# Antibody mutations against a putative pterin-4-alpha-carbinolamine dehydratase

Target, putative pterin-4-alpha-carbinolamine dehydratase: MDLTRKKCLPCQGGESKLKPSEIEKYLSEINTNWKLKGPPDKIVKEFEFKDFMEAIDFVNKVAGLAEKEGHHPDIYIHNYKKVQIELLTHEIGGLHENDFIMAAKIEKLKTLLEET

Starting antibody Fv, numbered sequentially along each chain: VH: EVQLQQSGAELVRAGSSVKMSCKASGYTFTSYAINWVKQRPGQGLEWIGYINPGKGKIKYNEKFKGKTTLTVDKSSSTAYMQLRSLTSEDSAVYFCARMVVDYDTAAFLYWGQGTTLTVSS VL: DIQMTQTTSSLSASLGDRVTISCRASQDISDYLNWYQQKPDGTVKLLIYYADELESGVPSRFSGSGSGTDYSLTISNLEQEDIATYFCQQYYTLLFTFGGGTKLEIK

A model of the two together, with the target as the first chain:
């Protein structure tokens, strides 16, 4: 399943947060070092850049992606070149497919930036 | 506004070398790769390679490895392409182009005007 | 390397026509495909990225479609300014390759 081809959909009122087995499947699909934290359940990854301006550029591109998808991570820039991305769906107090769609797209963006 | 200004047309003898330039303005030079593209008369586009001025990363199309050397001068925001051991096959228009990258694209959004190279015998 | 093929090298059409230009990849490129326009004066412009996303400032009569190995650029309501050569280009890998181009002429 290619999560980067999916769109984040508005989280509807009746939806349940992902169960541990579902989270494990999604984590394996993005196949990277995202860490499950909680409670409430969230996925977290830290990225490191060459300098402050590269970190800011990444954050701005993540912001553009988040606006387009309507799903916004928590973003923490620290130690001038490190960016921590945290994803959860506040409306359900846990993880939703949208969180993993965003993680996959952020990973794709990071890879393109590293390789170019 | 982003601009890529390329050096003027070159007429060069076979067997020699040429170095052409691509001066960038309107953006942070070290943040984006500069790509080079070849177009022979009446033919399609051929990607030569890219150089990222900030990261120092260079990637060549295998066909052009050994023929080309990509360099940059950060202080003048200028990218250079050197072609060596010139033959008539090297007669072409050469473009520089700045890559834009986002989660769904890696594309050549900004192009220089091209530098025409004519290799004479 | 991923080979990009535009089997039609030249195409003539009338003003107002709907024109479709085809591009085939030698493997699945997952919509990582751009379309470029090169005007007769040599200037090159990005039209479409990610197979079907229209670049800012490009007229809405341009559209992209396709998936997998088969992609198309469509120009509806052809105008005189659309005289150009159109290239597809894959970025599924960062070993970028272009199609051979399709030259569009107005009858």
């Amino acid at each position: 399943m290619d999560l980067t081809r999916k769109k984040c959909l508005p989280c509807q009122g009746g939806e349940s947060k992902l169960k541990p087995s579902e989270i494990e499947k999604y984590l394996s699909e993005i196949n990277t070092n995202w860490k499950l934290k909680g409670p409430p359940d969230k996925i977290v990854k830290e990225f490191e850049f060459k300098d402050f301006m590269e970190a800011i550029d990444f954050v701005n591109k993540v912001a553009g992606l988040a606006e387009k998808e309507g799903h916004h991570p928590d973003i923490y820039i620290h130690n001038y070149k490190k960016v921590q991305i945290e994803l959860l769906t506040h409306e359900i107090g846990g993880l939703h497919e949208n969180d993993f769609i965003m993680a996959a797209k952020i990973e794709k963006l990071k890879t393109l930036l590293e390789e170019t | 506004e982003v601009q890529l200004q390329q050096s003027g047309a070159e007429l060069v003898r076979a067997g020699s070398s040429v170095k052409m330039s691509c001066k960038a303005s309107g953006y942070t030079f070290t943040s984006y790769a500069i790509n080079w593209v070849k177009q022979r008369p009446g033919q399609g586009l051929e990607w030569i390679g890219y150089i990222n001025p900030g990261k120092g990363k260079i990637k060549y199309n295998e066909k052009f490895k050994g023929k080309t050397t990509l360099t940059v001068d950060k202080s003048s925001s200028t990218a250079y392409m050197q072609l060596r051991s010139l033959t008539s096959e090297d007669s072409a228009v050469y473009f520089c182009a700045r890559m834009v990258v986002d989660y769904d694209t890696a594309a050549f959004l900004y192009w220089g005007q091209g530098t025409t190279l004519t290799v004479s015998s | 390397d991923i080979q990009m093929t535009q089997t039609t090298s030249s195409l003539s059409a009338s003003l107002g026509d709907r024109v479709t230009i085809s591009c085939r990849a030698s493997q699945d490129i997952s919509d990582y495909l751009n379309w470029y326009q090169q005007k007769p004066d040599g200037t090159v412009k990005l039209l479409i990225y990610y197979a079907d996303e229209l670049e800012s400032g490009v007229p809405s009569r341009f559209s992209g479609s396709g998936s997998g190995t088969d992609y198309s650029l469509t120009i509806s309501n052809l105008e005189q300014e659309d005289i150009a050569t159109y290239f597809c280009q894959q970025y599924y890998t960062l070993l970028f390759t272009f199609g051979g181009g399709t030259k569009l002429e107005i009858k």

All structures and binding outcomes here come from computation rather than experiment.

## Variant 1

What do heavy-chain V101I+D102G and light-chain S30G+D31K do to the starting design?

Result: Predicted affinity stays about level, and the starting design remains the parent sequence. Light-chain K31 gives up aspartate's salt bridge with target R5, and G30 loses a backbone hydrogen bond to the same arginine. Heavy-chain I101 keeps target L112 and L113 but leaves T116. The pose shifts, and new heavy-chain contacts with target E115 and T116 may offset the losses.

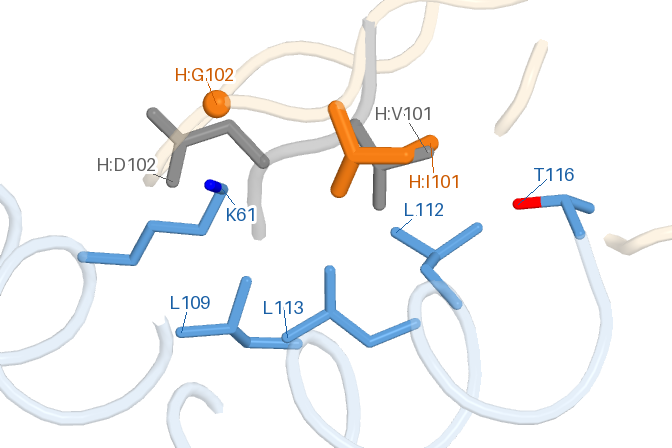
Heavy-chain V101I+D102G near target K61, L112, L113 and T116, with old side chains gray, new ones orange and target residues blue. These views use one predicted model apiece and draw its polar contacts as dashes; a bond that most other predictions lack is treated as absent in the text.

## Variant 2

How does heavy-chain K57G+M99R fare with light-chain S30N+Y32N?

Result: By the model, this variant is far less likely to bind, and it is dropped. In the parent sequence, heavy-chain M99 rests against target T116, while light-chain S30 and Y32 hydrogen-bond to target R5 and K108 respectively. Putting a charge at a packing position or removing the aromatic ring could be costly, but no reliable structure emerges to show it.

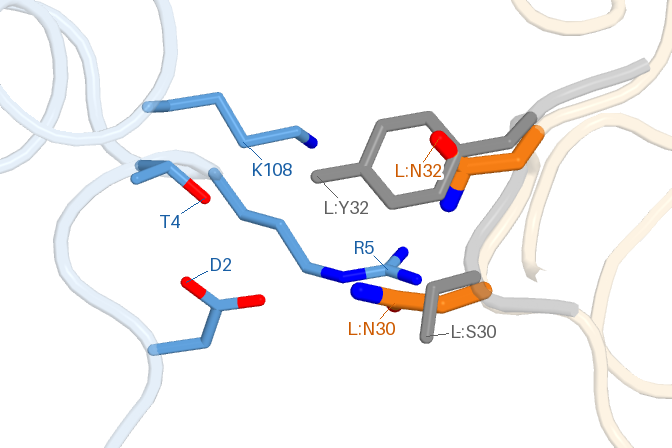
Light-chain S30N+Y32N laid onto the parent's pose, near target D2, T4, R5 and K108.

## Variant 3

What follows from heavy-chain Y32T+D102E+T105N and light-chain Y32L?

Result: Predicted affinity falls steeply, so the parent sequence stays. The three original heavy-chain residues only graze the target, whereas light-chain Y32 makes a hydrogen bond to target K108 that a leucine side chain cannot. The variant cannot be placed with confidence, leaving the cause unresolved.

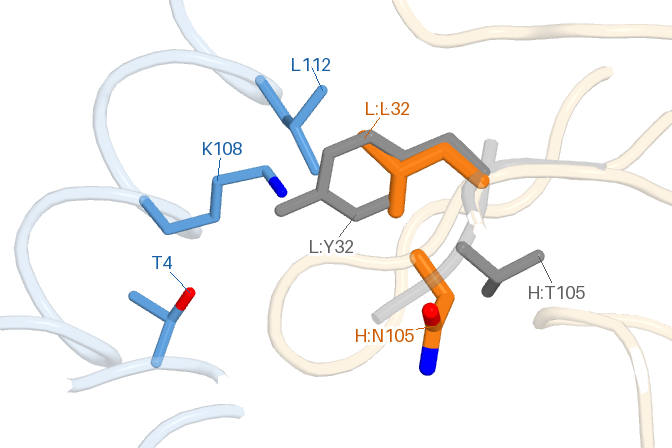
Light-chain Y32L and heavy-chain T105N laid onto the parent's pose, near target T4, K108 and L112.

## Variant 4

What is the effect of heavy-chain G54H with light-chain S30T?

Result: The modelled chance of binding hardly moves, and neither mutation is kept. Heavy-chain H54 retains glycine's backbone hydrogen bond to target K50, lies against K50 and E54, and hydrogen-bonds to D51 and E54. Light-chain T30 adds packing against target R5, while light-chain L94 loses target T116. Extra contacts need not raise predicted affinity.

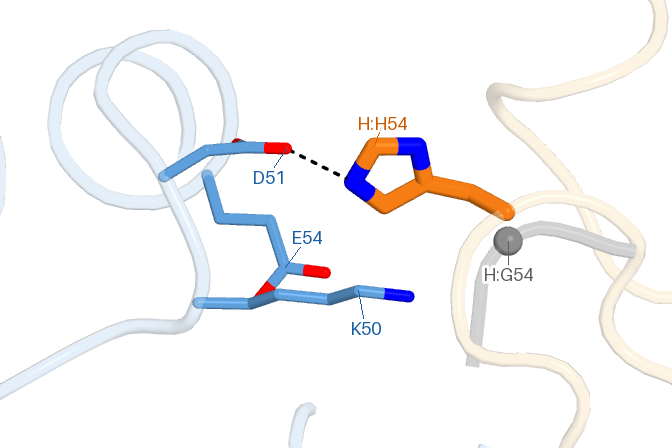
Heavy-chain G54H beside target K50, D51 and E54.

## Variant 5

How do heavy-chain K55D and light-chain S30K+D31E+E53Q change the prediction?

Result: Binding becomes much less likely, by the model, and the variant is discarded. In the parent sequence, heavy-chain K55 hydrogen-bonds to the backbone of target L113, and light-chain S30 and D31 hold target R5. Aspartate cannot replace lysine as a donor, and a lysine near R5 may be repelled. Without a dependable pose, both explanations remain inferences.

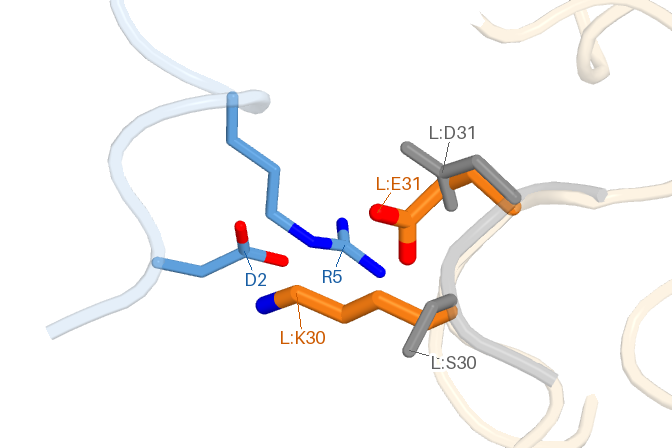
Light-chain S30K+D31E laid onto the parent's pose, near target D2 and R5.

## Variant 6

What happens with heavy-chain A33P and light-chain L95Q?

Result: Predicted affinity rises, and this becomes the parent sequence. Heavy-chain position 33 only brushes target T116 before and after, and light-chain position 95 has no lasting target contact either way. The contacts do not explain the gain, although proline might stiffen its loop in a useful shape.

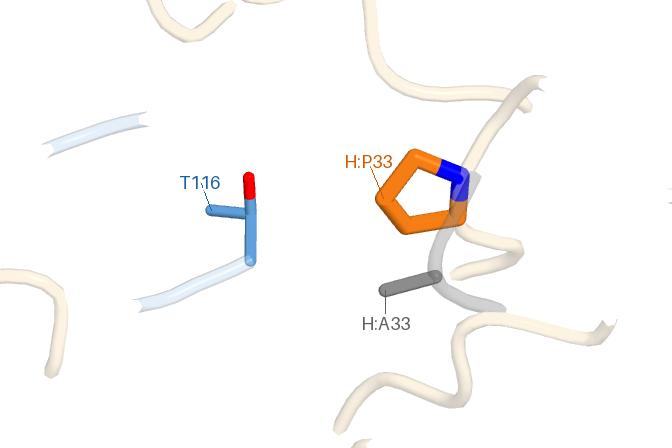
Heavy-chain A33P beside target T116.

## Variant 7

How does heavy-chain Y50F with light-chain Y32V compare with the parent sequence?

Result: The two are about equally likely to bind, by the model, so the parent sequence stands. Heavy-chain F50 still leans on target T116 but lacks the hydroxyl that bonds to the E115 backbone. Light-chain V32 lets go of target K108, while light-chain D28 gains a salt bridge with target R5. Either the tyrosines' hydrogen bonds matter little or the new bridge compensates.

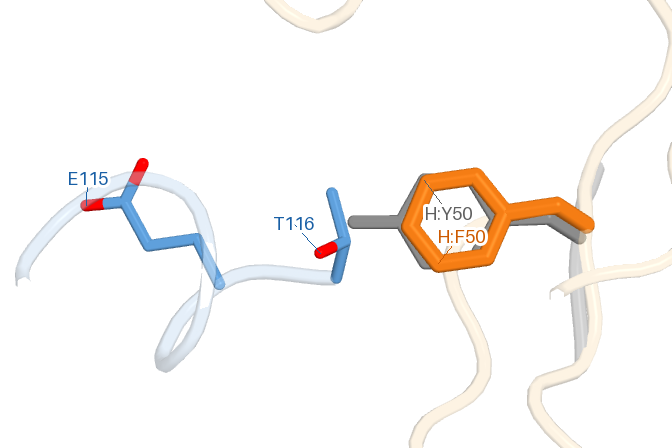
Heavy-chain Y50F beside target E115 and T116.

## Variant 8

What comes of heavy-chain V101I+D102G+A106V and light-chain Y92D?

Result: This variant is more likely to bind, by the model, and all four mutations are carried forward. Two previously unengaged positions join the interface: heavy-chain V106 packs against target L112, and light-chain D92 forms a salt bridge with target R5. Heavy-chain I101 adds packing against target K61, G102 stays peripheral, and Y103 moves from target K105 and L109 to G64 and K68.

Pairing valine with leucine and an acid with arginine plausibly helps, but no mutation is isolated. V101I+D102G also appears in variant 1, with different partners and no net gain.

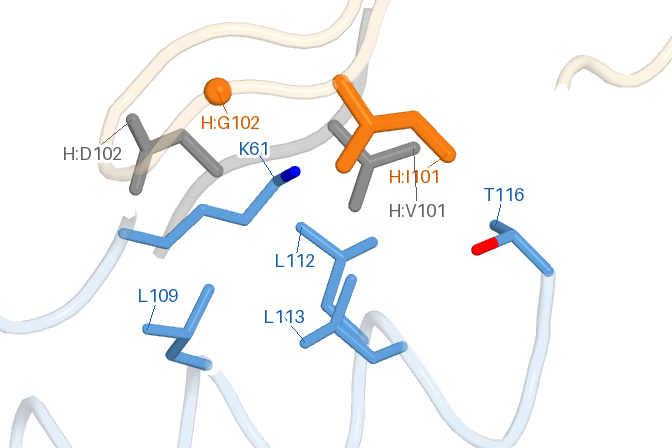
Heavy-chain V101I+D102G near target K61, L109, L112 and T116.

## Variant 9

Where does light-chain S30V+Y50S+E53D+L94Y lead?

Result: Predicted affinity falls sharply, and the parent sequence is retained. On the light chain, V30 still touches target R5 but loses serine's hydrogen bond, while S50 and D53 give up glancing contacts with target K68. Y94 keeps target L112 but loses T116, suggesting that a bulky ring fits there less well than leucine.

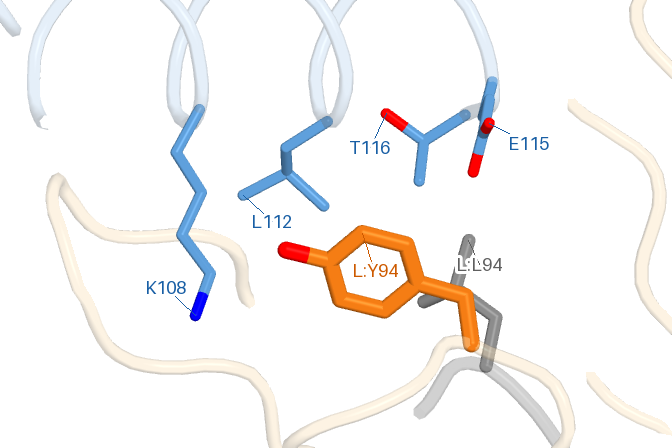
Light-chain L94Y near target K108, L112, E115 and T116.

## Variant 10

What does heavy-chain I101V do alongside light-chain L94P?

Result: By the model, the pair makes binding far less likely and is not kept. The shorter heavy-chain V101 holds target L112 and T116 but loses its packing and backbone hydrogen bond with K61. Light-chain P94 leaves target L112 and T116 and merely skims E115. Since earlier parent sequences tolerate V101, losing the leucine may be the larger cost.

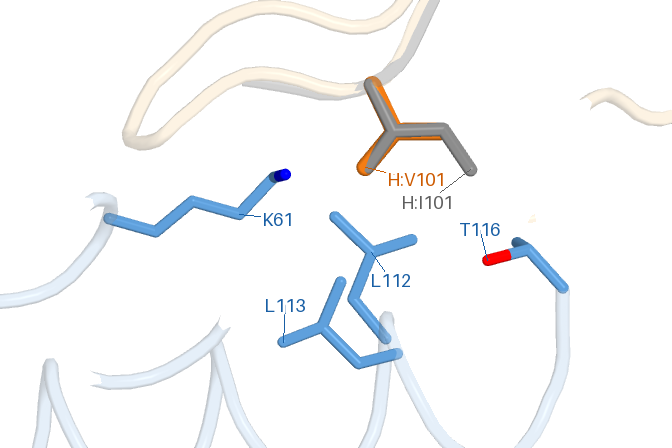
Heavy-chain I101V near target K61, L112, L113 and T116.

## Variant 11

How does the design respond to heavy-chain Y50H+Y103T?

Result: There is a large fall in predicted affinity, so both tyrosines stay. Heavy-chain H50 loses the hydrogen bond to the target E115 backbone and most contact with T116. Heavy-chain T103 reaches only target L65, where tyrosine also covers G64 and K68. Both sites may need a broad ring, though their effects cannot be separated.

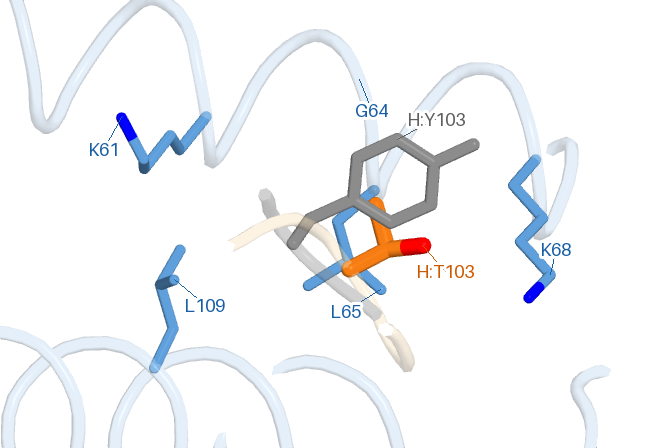
Heavy-chain Y103T near target K61, G64, L65 and K68.

## Variant 12

What about heavy-chain Y50L+K55S+G102D with light-chain Y32Q?

Result: Predicted affinity falls, and the variant is set aside. Heavy-chain L50 still meets target T116, but L50 and S55 lose the hydrogen bonds to the target backbone at E115 and L113. Heavy-chain D102 remains marginal, its neighbor I101 loses target L112, and light-chain Q32 bonds to target K108 without tyrosine's packing. A looser hold on the end of the target's last helix may explain the decline.

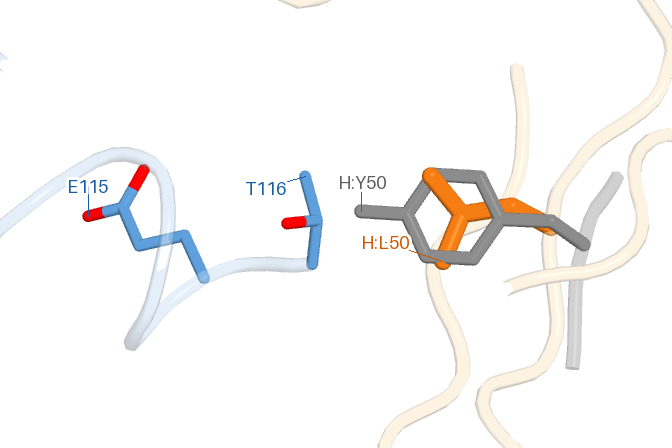
Heavy-chain Y50L beside target E115 and T116.

## Variant 13

What is the outcome of heavy-chain L109D with light-chain S30G?

Result: Binding is more likely, by the model, and both mutations enter the parent sequence. Heavy-chain position 109 makes no stable target contact as either residue, and light-chain G30 gives up serine's hydrogen bond and packing with target R5. These contacts do not account for the improvement; an effect on loop shape is possible.

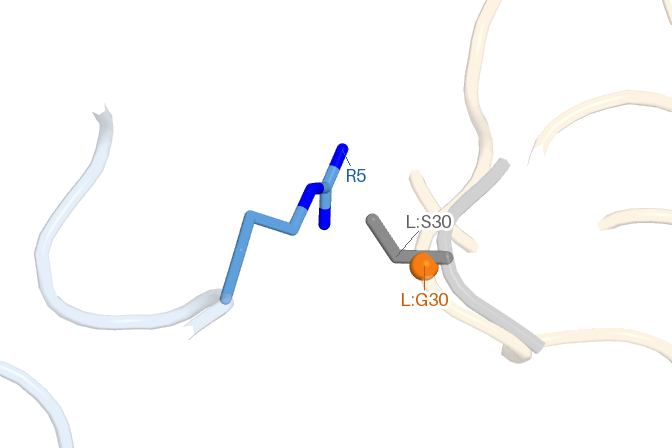
Light-chain S30G beside target R5.

## Variant 14

How do heavy-chain G102E and light-chain Y50I fare together?

Result: They make binding less likely, by the model, and are dropped. As before, heavy-chain position 102 only grazes target K61, L109 and L112, and light-chain position 50 grazes target K68. The cost may be indirect: light-chain D92 loses a salt bridge with target K108 and heavy-chain Y103 loses target K61, although heavy-chain M99 gains target T116.

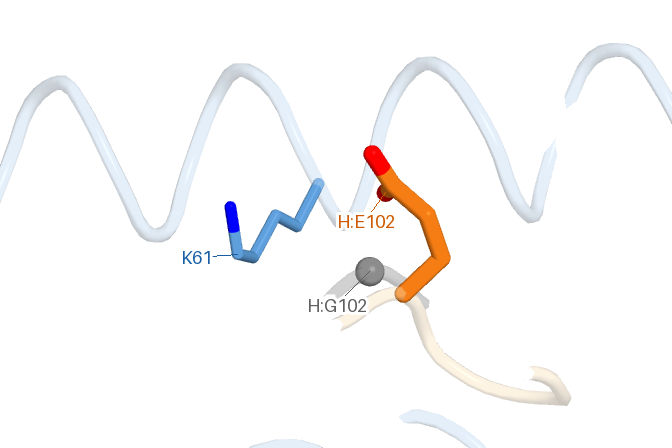
Heavy-chain G102E beside target K61.

## Variant 15

What does light-chain I29K+Y50Q do?

Result: Predicted affinity falls, leaving the parent sequence in place. Light-chain K29 loses isoleucine's faint contact with target R5, and Q50, like tyrosine, only brushes target K68. Heavy-chain I101 gains packing with target K61 and light-chain Y32 a hydrogen bond to target K108, so the contacts offer no clear explanation. Lysine might disturb its loop or be repelled by R5.

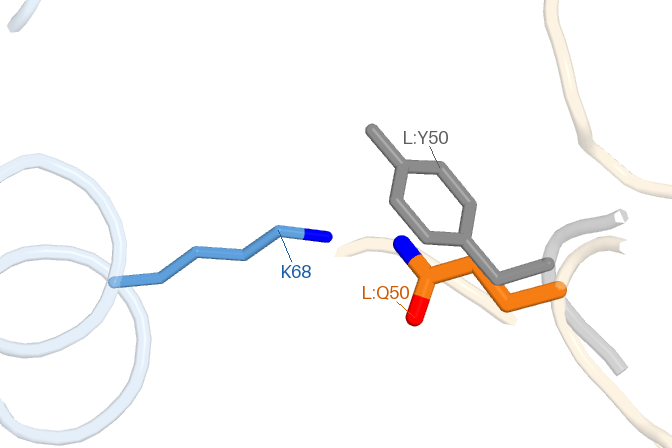
Light-chain Y50Q beside target K68.

## The resulting design

Variant 13 is the best overall, with predicted affinity far above the starting design's and a confidently modelled interface. It carries heavy-chain A33P+V101I+D102G+A106V+L109D and light-chain S30G+Y92D+L95Q.

Final sequence: VH: EVQLQQSGAELVRAGSSVKMSCKASGYTFTSYPINWVKQRPGQGLEWIGYINPGKGKIKYNEKFKGKTTLTVDKSSSTAYMQLRSLTSEDSAVYFCARMVIGYDTVAFDYWGQGTTLTVSS VL: DIQMTQTTSSLSASLGDRVTISCRASQDIGDYLNWYQQKPDGTVKLLIYYADELESGVPSRFSGSGSGTDYSLTISNLEQEDIATYFCQQYDTLQFTFGGGTKLEIK

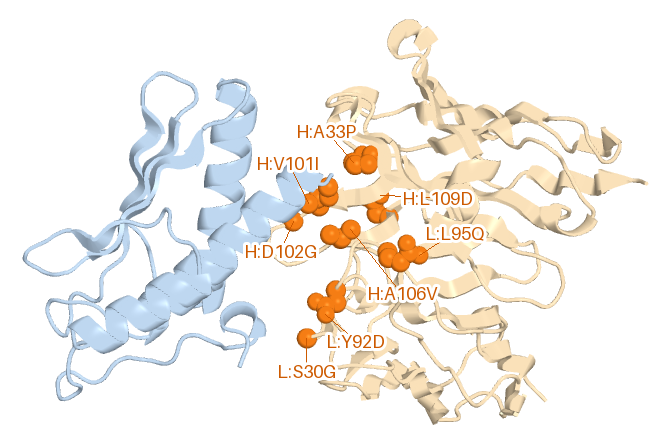
The whole final complex, with the target pale blue, the binder pale orange and side chains that differ from the start as orange spheres.

## What this target wants from a binder

The predictions favor aliphatic side chains around target L112 and T116: heavy-chain I101 and light-chain L94 meet both, and heavy-chain V106 adds to the cover of L112. They also favor aromatic rings at heavy-chain 103, spanning target K61, G64, L65 and K68, and at heavy-chain 50, against target T116, where phenylalanine appears tolerated. Heavy-chain Y50, N52 and K55 supply hydrogen bonds to the target backbone at E115, T116 and L113.

Acidic residues suit the surrounding positive charges, with heavy-chain D104 pairing with target K68 and light-chain D92 with target R5 and K108. Light-chain Y32 also lies against K108, though it can be replaced in one combination without a net cost.

The predictions discourage tyrosine or proline at light-chain 94, a small residue at heavy-chain 103, replacing heavy-chain K55 or light-chain Y50, and swapping heavy-chain G102 for an acid. Lysine near target R5 never accompanies a gain. Because every variant combines mutations, these preferences are inferred from patterns and are not established for any single residue.